The target is a phage head closure protein from Clostridium sp., or possibly one domain of it. The binder is a nanobody of 125 residues. Every structure and binding effect described here is predicted by computer, and none has been measured.

Target sequence: MSISSSIINVGELKQLLELQRMEVTTDSSGFMEEELVTFAKCRCKVEFDDRLMREVFKDDGIDTTIVRIFTIRYVPNVTIKDRILFKGNVYEIYGFNNINEENRFLKIWARAIEQ

Starting nanobody: DVQLVESGGGLVNPGGSLRLSCAASGRTPSTYSMGWFRQAPGKEREFVVAILKGNLTFDAVSLEGRFTISRDNAKNTVYLQINSLRPEDTAVYYCASGRRHILFRAGQDEGPDYWGQGTLVTVSS

Structure prediction before any mutation:
């Protein structure tokens, strides 16, 4: 089956995540601060594929059990510097796949940050 | 000991397509992935696309899926298919190899361990 076999229905996107970006702000004393700021709230589907994760990431020293695949509607200009907040956990993004090059959906591979 | 050699660059018209190749010689660690970066005049080198073990691929969202990577393991070669070319795609395209989390994490202290010499793609304006 082709890559298009991962047909995605918007009705499957039932959970919520926030996309966050590090922004620099200036406090009342003029000191610069960095903080994560939500720039989008997205409905998502969350998947875990243990076998795939182990095959892909096994030897990278990464705990594959904390890696998740998030599917959202397309959001332009998201980069791996951005973060996902999902169910109270912040995720570091490994990469994206623009499903079928149609700019309708993104799959995002990310891991929970243990800090 | 490891050499990456890109080919297939050239002058193309807007809206056209081009296929770049990267042949790898020597042995890279089994944990390494292959990918493509590009550098336009006056800009920093930027991530384009990577292919990981299991044929999982990552691509830069800003490129809108116009860039597709594939692999021929028998030839130890990866390919970059570029569609719907635009003048802003003019750049030197580099093949790269490195650990998976380093290869696709733009802006980190570490980068890929192996780089090709690059191949120029020019899209006429």
């Amino acid at each position: 089956m082709s890559i298009s076999s991962s047909i995605i229905n918007v009705g499957e996107l039932k959970q919520l995540l926030e996309l966050q970006r590090m922004e620099v702000t200036t406090d009342s004393s003029g000191f610069m601060e960095e903080e994560l700021v939500t720039f989008a709230k997205c409905r998502c589907k969350v998947e875990f594929d243990d076998r795939l994760m182990r095959e892909v990431f096994k030897d990278d020293g990464i705990d594959t059990t904390i890696v998740r695949i998030f599917t959202i509607r397309y959001v332009p200009n998201v980069t791996i510097k951005d973060r996902i907040l999902f169910k109270g956990n912040v995720y570091e993004i490994y990469g994206f796949n623009n499903i079928n090059e149609e700019n309708r959906f993104l799959k995002i591979w990310a891991r929970a940050i243990e800090q | 000991d490891v050499q990456l050699v890109e080919s297939g660059g050239g002058l193309v018209n807007p809206g056209g397509s081009l296929r770049l190749s990267c042949a790898a010689s020597g042995r890279t660690p089994s944990t390494y992935s292959m990918g493509w970066f590009r550098q336009a005049p006056g800009k920093e080198r930027e991530f384009v696309v990577a292919i990981l073990k299991g044929n999982l691929t990552f691509d830069a969202v800003s490129l809108e899926g116009r860039f597709t990577i594939s692999r021929d393991n028998a030839k130890n070669t990866v390919y970059l298919q570029i569609n719907s070319l635009r003048p802003e795609d003019t750049a030197v395209y580099y093949c790269a190899s490195g650990r998976r989390h380093i290869l696709f994490r733009a802006g980190q202290d570490e980068g890929p361990d192996y780089w090709g010499q690059g191949t120029l793609v020019t899209v006429s304006s």

The site includes a helix and loop around target residues 52 to 62 and strands carrying Tyr94 to Asn98 and Trp109. Numbering runs sequentially along each chain, with no antibody scheme. Each step makes substitutions in the reference, the best binder so far.

## Step 1: Asp59Leu, Arg99Gln

Binder Asp59, in CDR2, hydrogen-bonds to the backbone of target Phe96 and Asn98. Arg99, in CDR3, grazes target Asp59 and Asp60. Would Asp59Leu with Arg99Gln strengthen the grip?

No, the predicted grip is far weaker, and no reliable pose emerges. Leucine's side chain cannot hydrogen-bond and glutamine removes a charge near target acids, so either could be responsible.

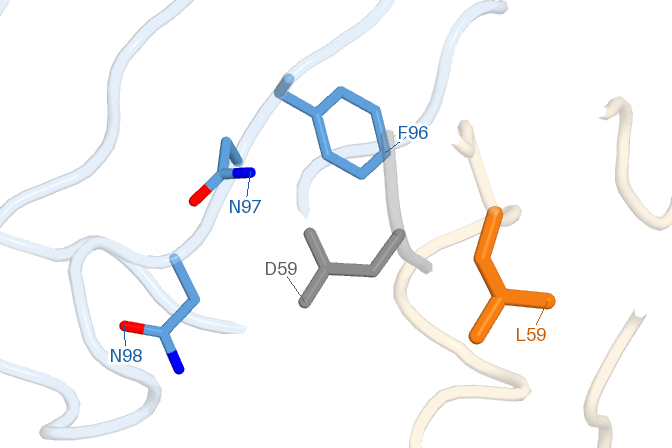
Asp59Leu beside target Phe96, Asn97 and Asn98, with the old side chain gray, the new one orange and target residues blue. Only one of the repeated predictions is pictured each time, with dashes for its possible hydrogen bonds; the text goes by what most predictions agree on, which may be fewer bonds.

## Step 2: His101Gly, Leu103Arg, Ala106Ser

In CDR3, His101 brushes target Asp60, Leu103 has no lasting contact, and Ala106 skims target Ile80 and Lys81. Is binding worse or better with His101Gly, Leu103Arg and Ala106Ser?

Much worse, by prediction, and the binder's placement becomes uncertain. Such light contacts do not explain the loss, though glycine may loosen the loop.

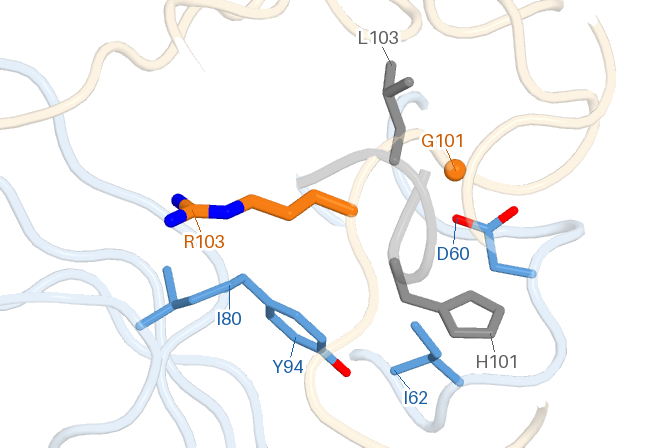
Leu103Arg and His101Gly, overlaid on the earlier pose, with target Asp60, Ile62, Ile80 and Tyr94.

## Step 3: Gly54Leu

Gly54, in CDR2, only just reaches Glu55 on the target helix. Is Gly54Leu worth making?

Probably, yes: a gain in binding is predicted, and this becomes the reference. Leucine rests against target Glu55, while binder His101 gains a backbone hydrogen bond to target Asp60. The added side chain likely covers helix surface that glycine left bare.

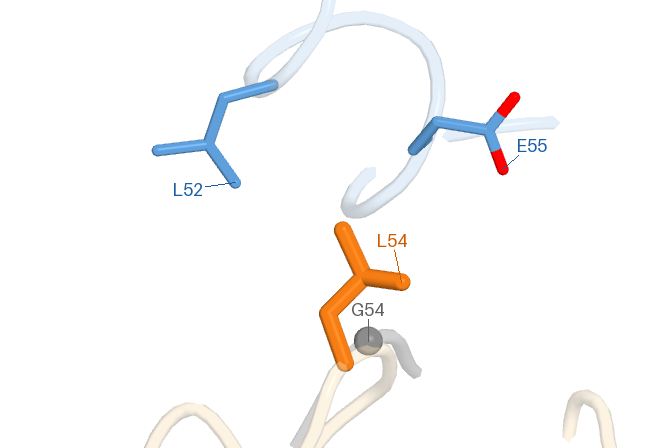
Gly54Leu with target Leu52 and Glu55.

## Step 4: Thr57Ser

Thr57, in CDR2, hydrogen-bonds to target Asn97 through both backbone and side chain. Is the Thr57Ser variant worse at binding than the reference?

Yes, it is predicted to be far worse. Serine keeps only the backbone bond. Binder Asp59 also loses its bond to target Asn98, and framework Val61 its bond to target Tyr74. Since the hydroxyl remains, threonine's branched shape may be what steadies this stretch.

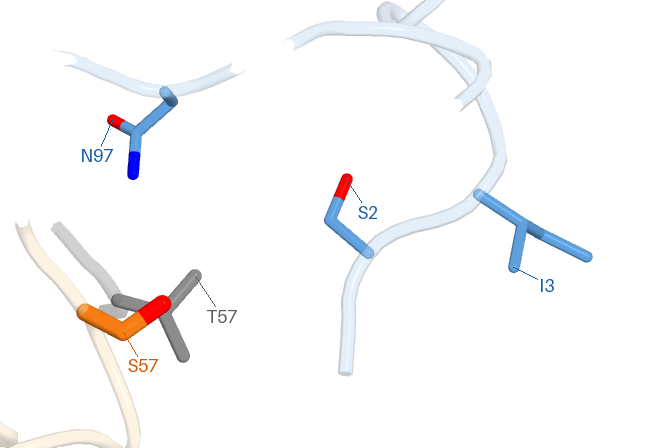
Thr57Ser with target Ser2, Ile3 and Asn97.

## Step 5: Leu56Met, Arg100Asp, Ile102His

Binder Leu56, in CDR2, lies against target Val56 and Trp109. In CDR3, Arg100 bonds to the backbone of target Asp60, and Ile102 contacts target Ile62 and Tyr94. Would Leu56Met, Arg100Asp and Ile102His tighten the hold?

No, the modelled hold weakens sharply, with no dependable pose. Plausible causes include an acid placed beside an acidic target loop and a polar ring on hydrophobic surface.

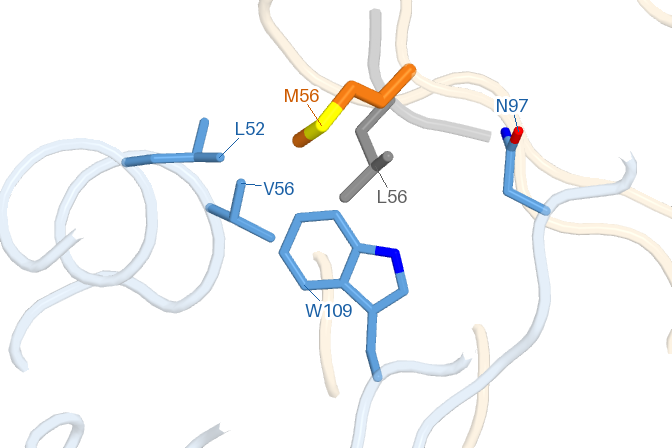
Leu56Met with target Leu52, Val56, Asn97 and Trp109.

## Step 6: Arg99Lys, His101Ser

Binder Arg99 grazes target Asp60. His101 touches target Val56, Phe57 and Asp60, bonding to the last through its backbone. Is binding worse or better with Arg99Lys and His101Ser?

Better, the prediction says, and both are carried forward. Lys99 settles against target Asp59. Ser101 keeps the Phe57 contact and Asp60 bond and adds a hydrogen bond to the target's Val56 backbone. Binder Lys53 now meets target Lys58, though Arg105 loses its salt bridge to target Glu92. A small hydroxyl may suit the helix end, but the credit cannot be divided.

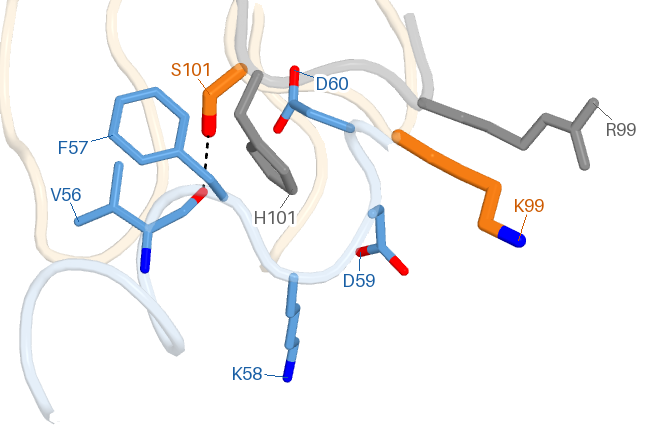
His101Ser and Arg99Lys with target Val56 through Asp60.

## Step 7: Arg100Tyr, Ser101Arg, Arg105Trp

In CDR3, Arg100 leans on target Asp60, Ser101 bonds to target Val56 and Asp60, and Arg105 skims target Glu92 and Tyr94. Are Arg100Tyr, Ser101Arg and Arg105Trp worth making?

Probably not; binding is predicted to fall steeply. Tyr100 engages target Phe57 and Asp60, but Arg101 and Trp105 find no stable partner. The pose moves, and binder Lys53, Lys99 and Ile102 lose contacts. The added bulk may keep the loop from seating.

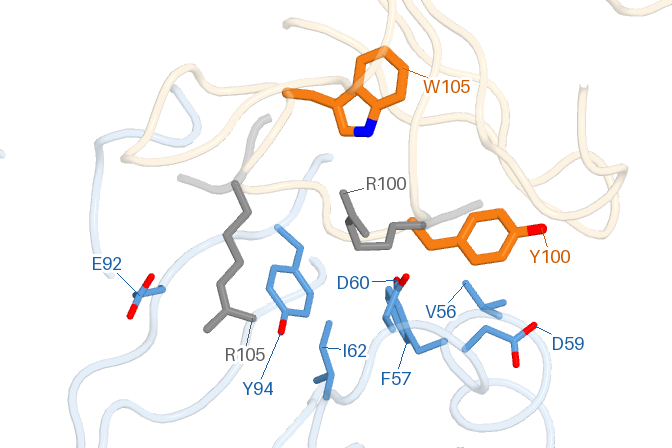
Arg100Tyr and Arg105Trp with target Phe57, Asp60, Glu92 and Tyr94.

## Step 8: Leu54Phe, Phe58His

In CDR2, Leu54 rests on target Glu55, and Phe58 covers target Tyr94, Gly95 and Trp109. Is the variant with Leu54Phe and Phe58His a worse binder than the reference?

Yes, much worse in the model. Phe54 still meets target Glu55, but His58 retains only Gly95. The binder shifts, and its Thr57 loses the backbone bond to target Asn97. Histidine may be too small and polar for this aromatic patch, although Phe54 could contribute.

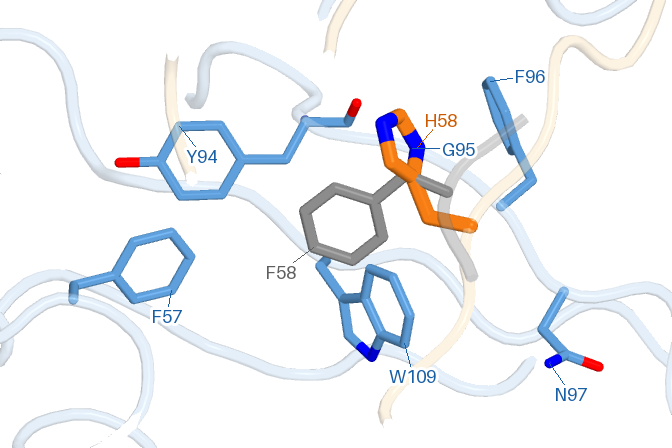
Phe58His with target Phe57, Tyr94, Gly95 and Trp109.

## Step 9: Leu56Tyr, Phe58Val, Ser101Thr

Binder Leu56 and Phe58 share target Trp109, while Ser101 bonds to target Val56 and Asp60. Would Leu56Tyr, Phe58Val and Ser101Thr strengthen the grip?

No, a large loss is predicted. Tyr56 trades target Val56 for Leu52, and Val58 no longer reaches Trp109. Thr101 keeps serine's bonds and adds one to target Tyr94, so the disturbed CDR2 packing is the likelier cause.

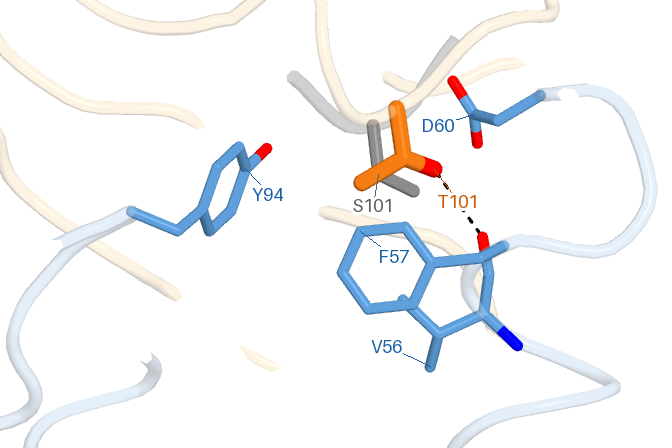
Ser101Thr with target Val56, Phe57, Asp60 and Tyr94.

## Step 10: Leu56Asp, Phe58Ala, Ser101Gly

Binder Leu56 and Phe58 again start against target Trp109, and Ser101 against the helix end. Is binding worse or better with Leu56Asp, Phe58Ala and Ser101Gly?

Far worse, as computed, with no trustworthy pose. Together these put a charge on a hydrophobic patch and remove a ring and a hydroxyl, probably leaving little to anchor either loop.

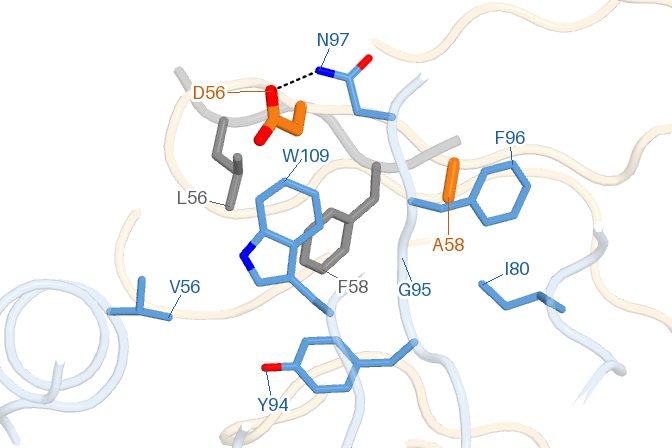
Phe58Ala and Leu56Asp with target Val56, Tyr94, Gly95 and Trp109.

## Step 11: Lys53Arg, Thr57Val, Ile102Leu

Lys53, in CDR2, touches target Val56 and Lys58 and forms a salt bridge with target Asp59. Thr57 now bonds to target Asn97 only through its backbone. Ile102 contacts target Phe57, Asp60 and Tyr94. Are Lys53Arg, Thr57Val and Ile102Leu worth making?

Probably, yes. Predicted binding improves, and all three join the reference. Arg53 keeps the bridge and reaches target Glu55, despite the like charge of Lys58 nearby. Val57 keeps the backbone bond, and Leu102 adds target Ile62. Binder Val61, Thr68 and Arg105 gain contacts too.

No single substitution can claim the gain. Still, valine is branched like threonine, which supports the idea that shape matters more than a hydroxyl at position 57.

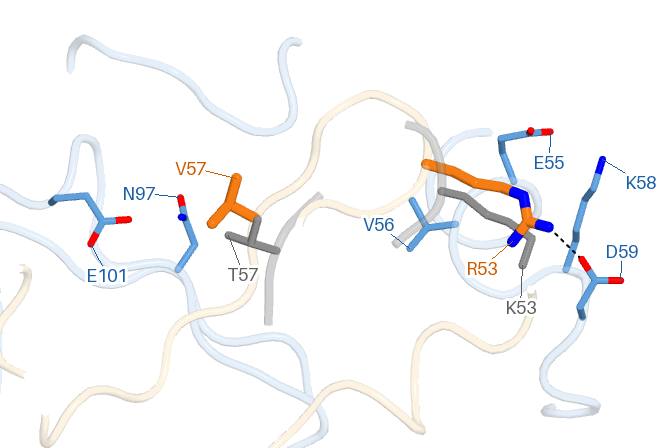
Lys53Arg and Thr57Val with target Glu55, Lys58, Asp59 and Asn97.

## Step 12: Leu52Tyr, Ala106Asp

Binder Leu52, in CDR2, brushes target Val56, and Ala106 brushes target Ile80. Is the variant with Leu52Tyr and Ala106Asp worse than the reference?

Yes, predicted binding is far worse, and the pose is unresolved. The faint original contacts offer little explanation, though there may be no room for the ring or the charge.

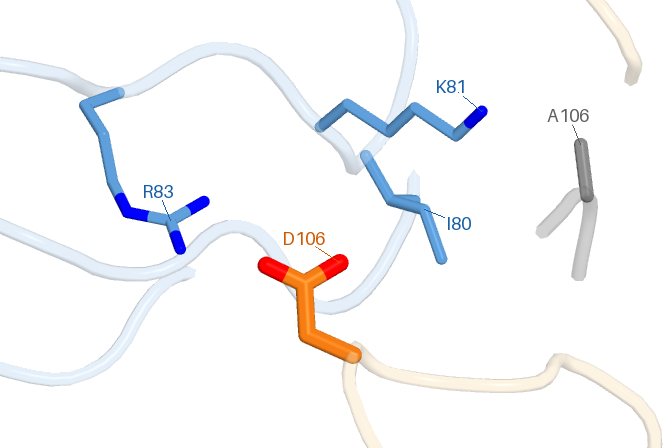
Ala106Asp, overlaid on the earlier pose, with target Ile80, Lys81 and Arg83.

## Step 13: Leu52Phe, Asn55Tyr, Asp59Phe

In CDR2, Leu52 and Asn55 graze target Val56 and Ile3 respectively. Binder Asp59 hydrogen-bonds to target Phe96, Asn97 and Asn98, near the like-charged Glu101. Would Leu52Phe, Asn55Tyr and Asp59Phe improve the hold?

No, it is expected to weaken greatly, and no convincing pose appears. As in step 1, a hydrophobic residue at 59 cannot make aspartate's side-chain bonds, though the other new rings could also crowd the loop.

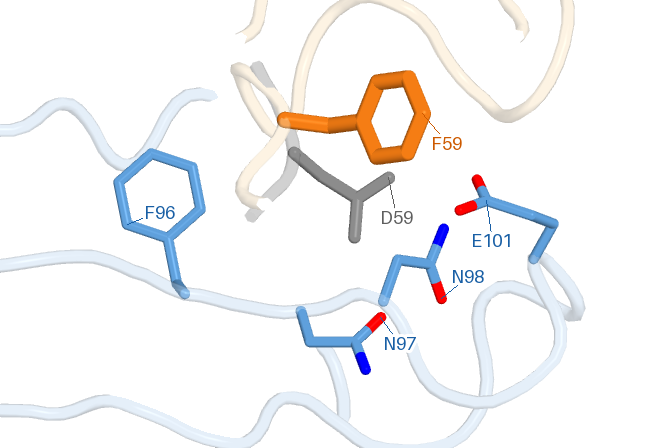
Asp59Phe with target Phe96, Asn97, Asn98 and Glu101.

## Step 14: Leu54Asn, Arg100Asn

Binder Leu54 lies on target Leu52 and Glu55, and Arg100 on target Asp59. Is binding worse or better with Leu54Asn and Arg100Asn?

Much worse, by prediction. Asn54 only skims the helix, and binder Arg53 loses its salt bridge and some packing. Asn100 bonds to the target's Val56 backbone, and Lys99 and Ser101 gain contacts with target Asp60. These apparently cannot offset the lost helix packing and positive charge.

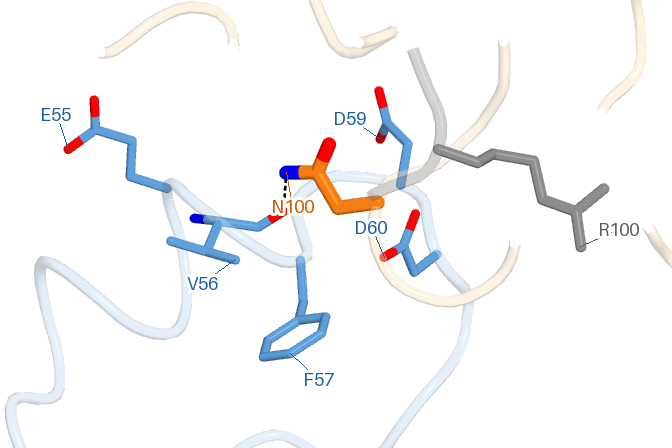
Arg100Asn with target Val56, Phe57, Asp59 and Asp60.

## Step 15: Thr31Ser, Arg53Lys, Lys99Arg

Thr31, in CDR1, has no lasting target contact. Arg53 spans target Glu55, Val56 and Lys58 and bridges to target Asp59, which Lys99 also touches. Are Thr31Ser, Arg53Lys and Lys99Arg worth making?

Not for binding; little change is expected, and the reference stays. Ser31 remains out of contact. Lys53 keeps only target Val56 and the bridge, while Arg99 adds its own bridge to target Asp59. Either basic residue may serve at these positions, or small effects may cancel.

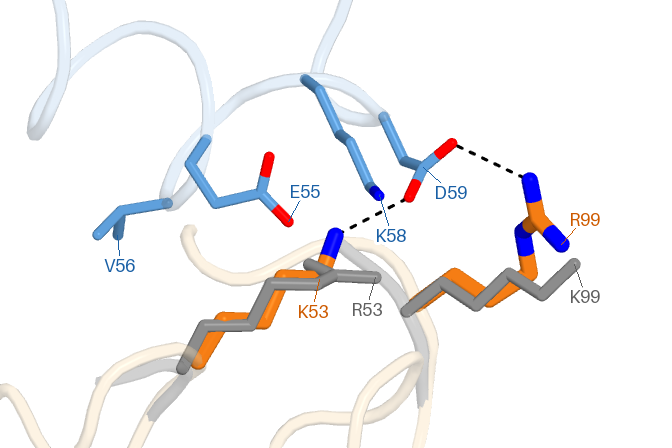
Arg53Lys and Lys99Arg with target Glu55, Val56, Lys58 and Asp59.

## Step 16: Arg53Lys, Leu54Gly, Arg105Tyr

Binder Arg53 and Leu54 lie along the target helix. Arg105 touches target Ile80 and bonds to the backbone of Ile93 and Tyr94. Is the variant with Arg53Lys, Leu54Gly and Arg105Tyr worse than the reference?

Yes, it is predicted to be worse. Lys53 keeps its bridge, but Gly54 hardly reaches target Glu55. Tyr105 contacts target Ile80, Tyr94 and Gly95 without arginine's bonds. Step 3 suggests that losing leucine accounts for at least part of the drop.

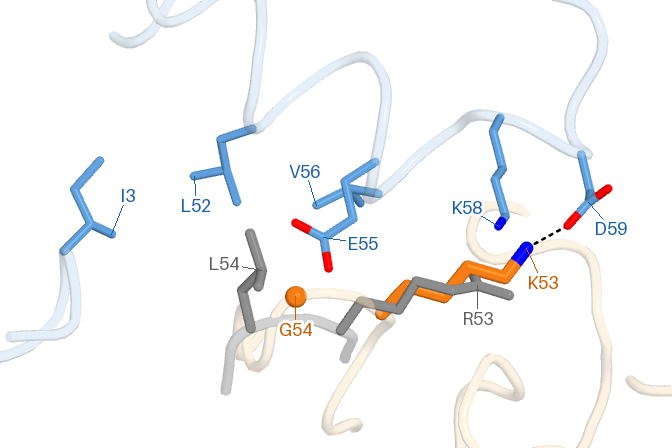
Arg53Lys and Leu54Gly with target Leu52, Glu55, Val56 and Asp59.

## Step 17: Leu56Asn

Binder Leu56 nestles among target Ile3, Val56 and Trp109. Would Leu56Asn strengthen the grip?

No, the predicted grip is far weaker. Asn56 retains only Trp109. Binder Val57 loses its bond to target Asn97, and Phe58 and Val61 lose contacts. Asparagine is close to leucine in size, so its polarity probably suits this hydrophobic patch poorly.

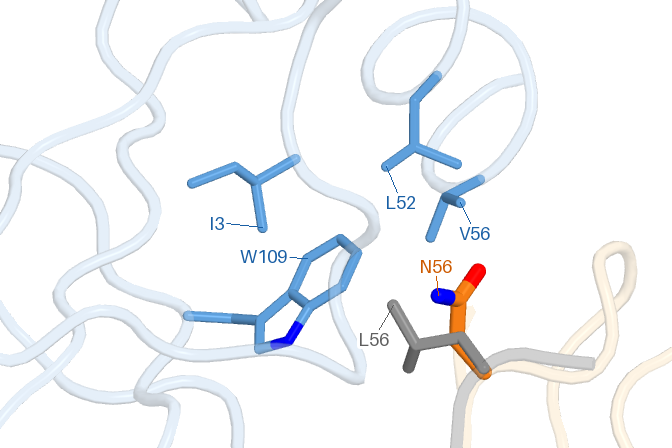
Leu56Asn with target Ile3, Leu52, Val56 and Trp109.

## What this target wants

The best design comes from step 11 and carries Lys53Arg, Gly54Leu, Thr57Val, Arg99Lys, His101Ser and Ile102Leu. It is predicted to bind far better than the start, with a confidently modelled interface.

Final nanobody: DVQLVESGGGLVNPGGSLRLSCAASGRTPSTYSMGWFRQAPGKEREFVVAILRLNLVFDAVSLEGRFTISRDNAKNTVYLQINSLRPEDTAVYYCASGKRSLLFRAGQDEGPDYWGQGTLVTVSS

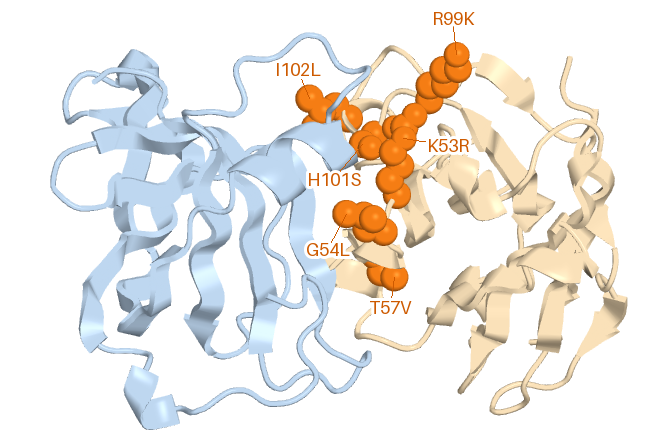
The final complex, with the target pale blue, the binder pale orange and side chains that differ from the start as orange spheres.

In CDR2, the predictions favor leucine at 54 against the target helix, Leu56 and Phe58 around target Trp109, a branched residue at 57, and Asp59 bonding along target Phe96 to Asn98. Framework Val61, never varied, adds packing around target Tyr74 and Phe96.

They also favor basic residues at binder positions 53, 99 and 100 facing the target's acidic loop, a small hydroxyl at 101, an aliphatic side chain at 102 against target Phe57, Ile62 and Tyr94, and Arg105 reaching the strand backbone.

The clearest things to avoid, each tested alone, are asparagine at binder position 56 and serine at 57. With less certainty, since they came in combinations, the predictions also disfavor smaller residues at 58, hydrophobic ones at 59, rings at 52, and glycine or arginine at 101.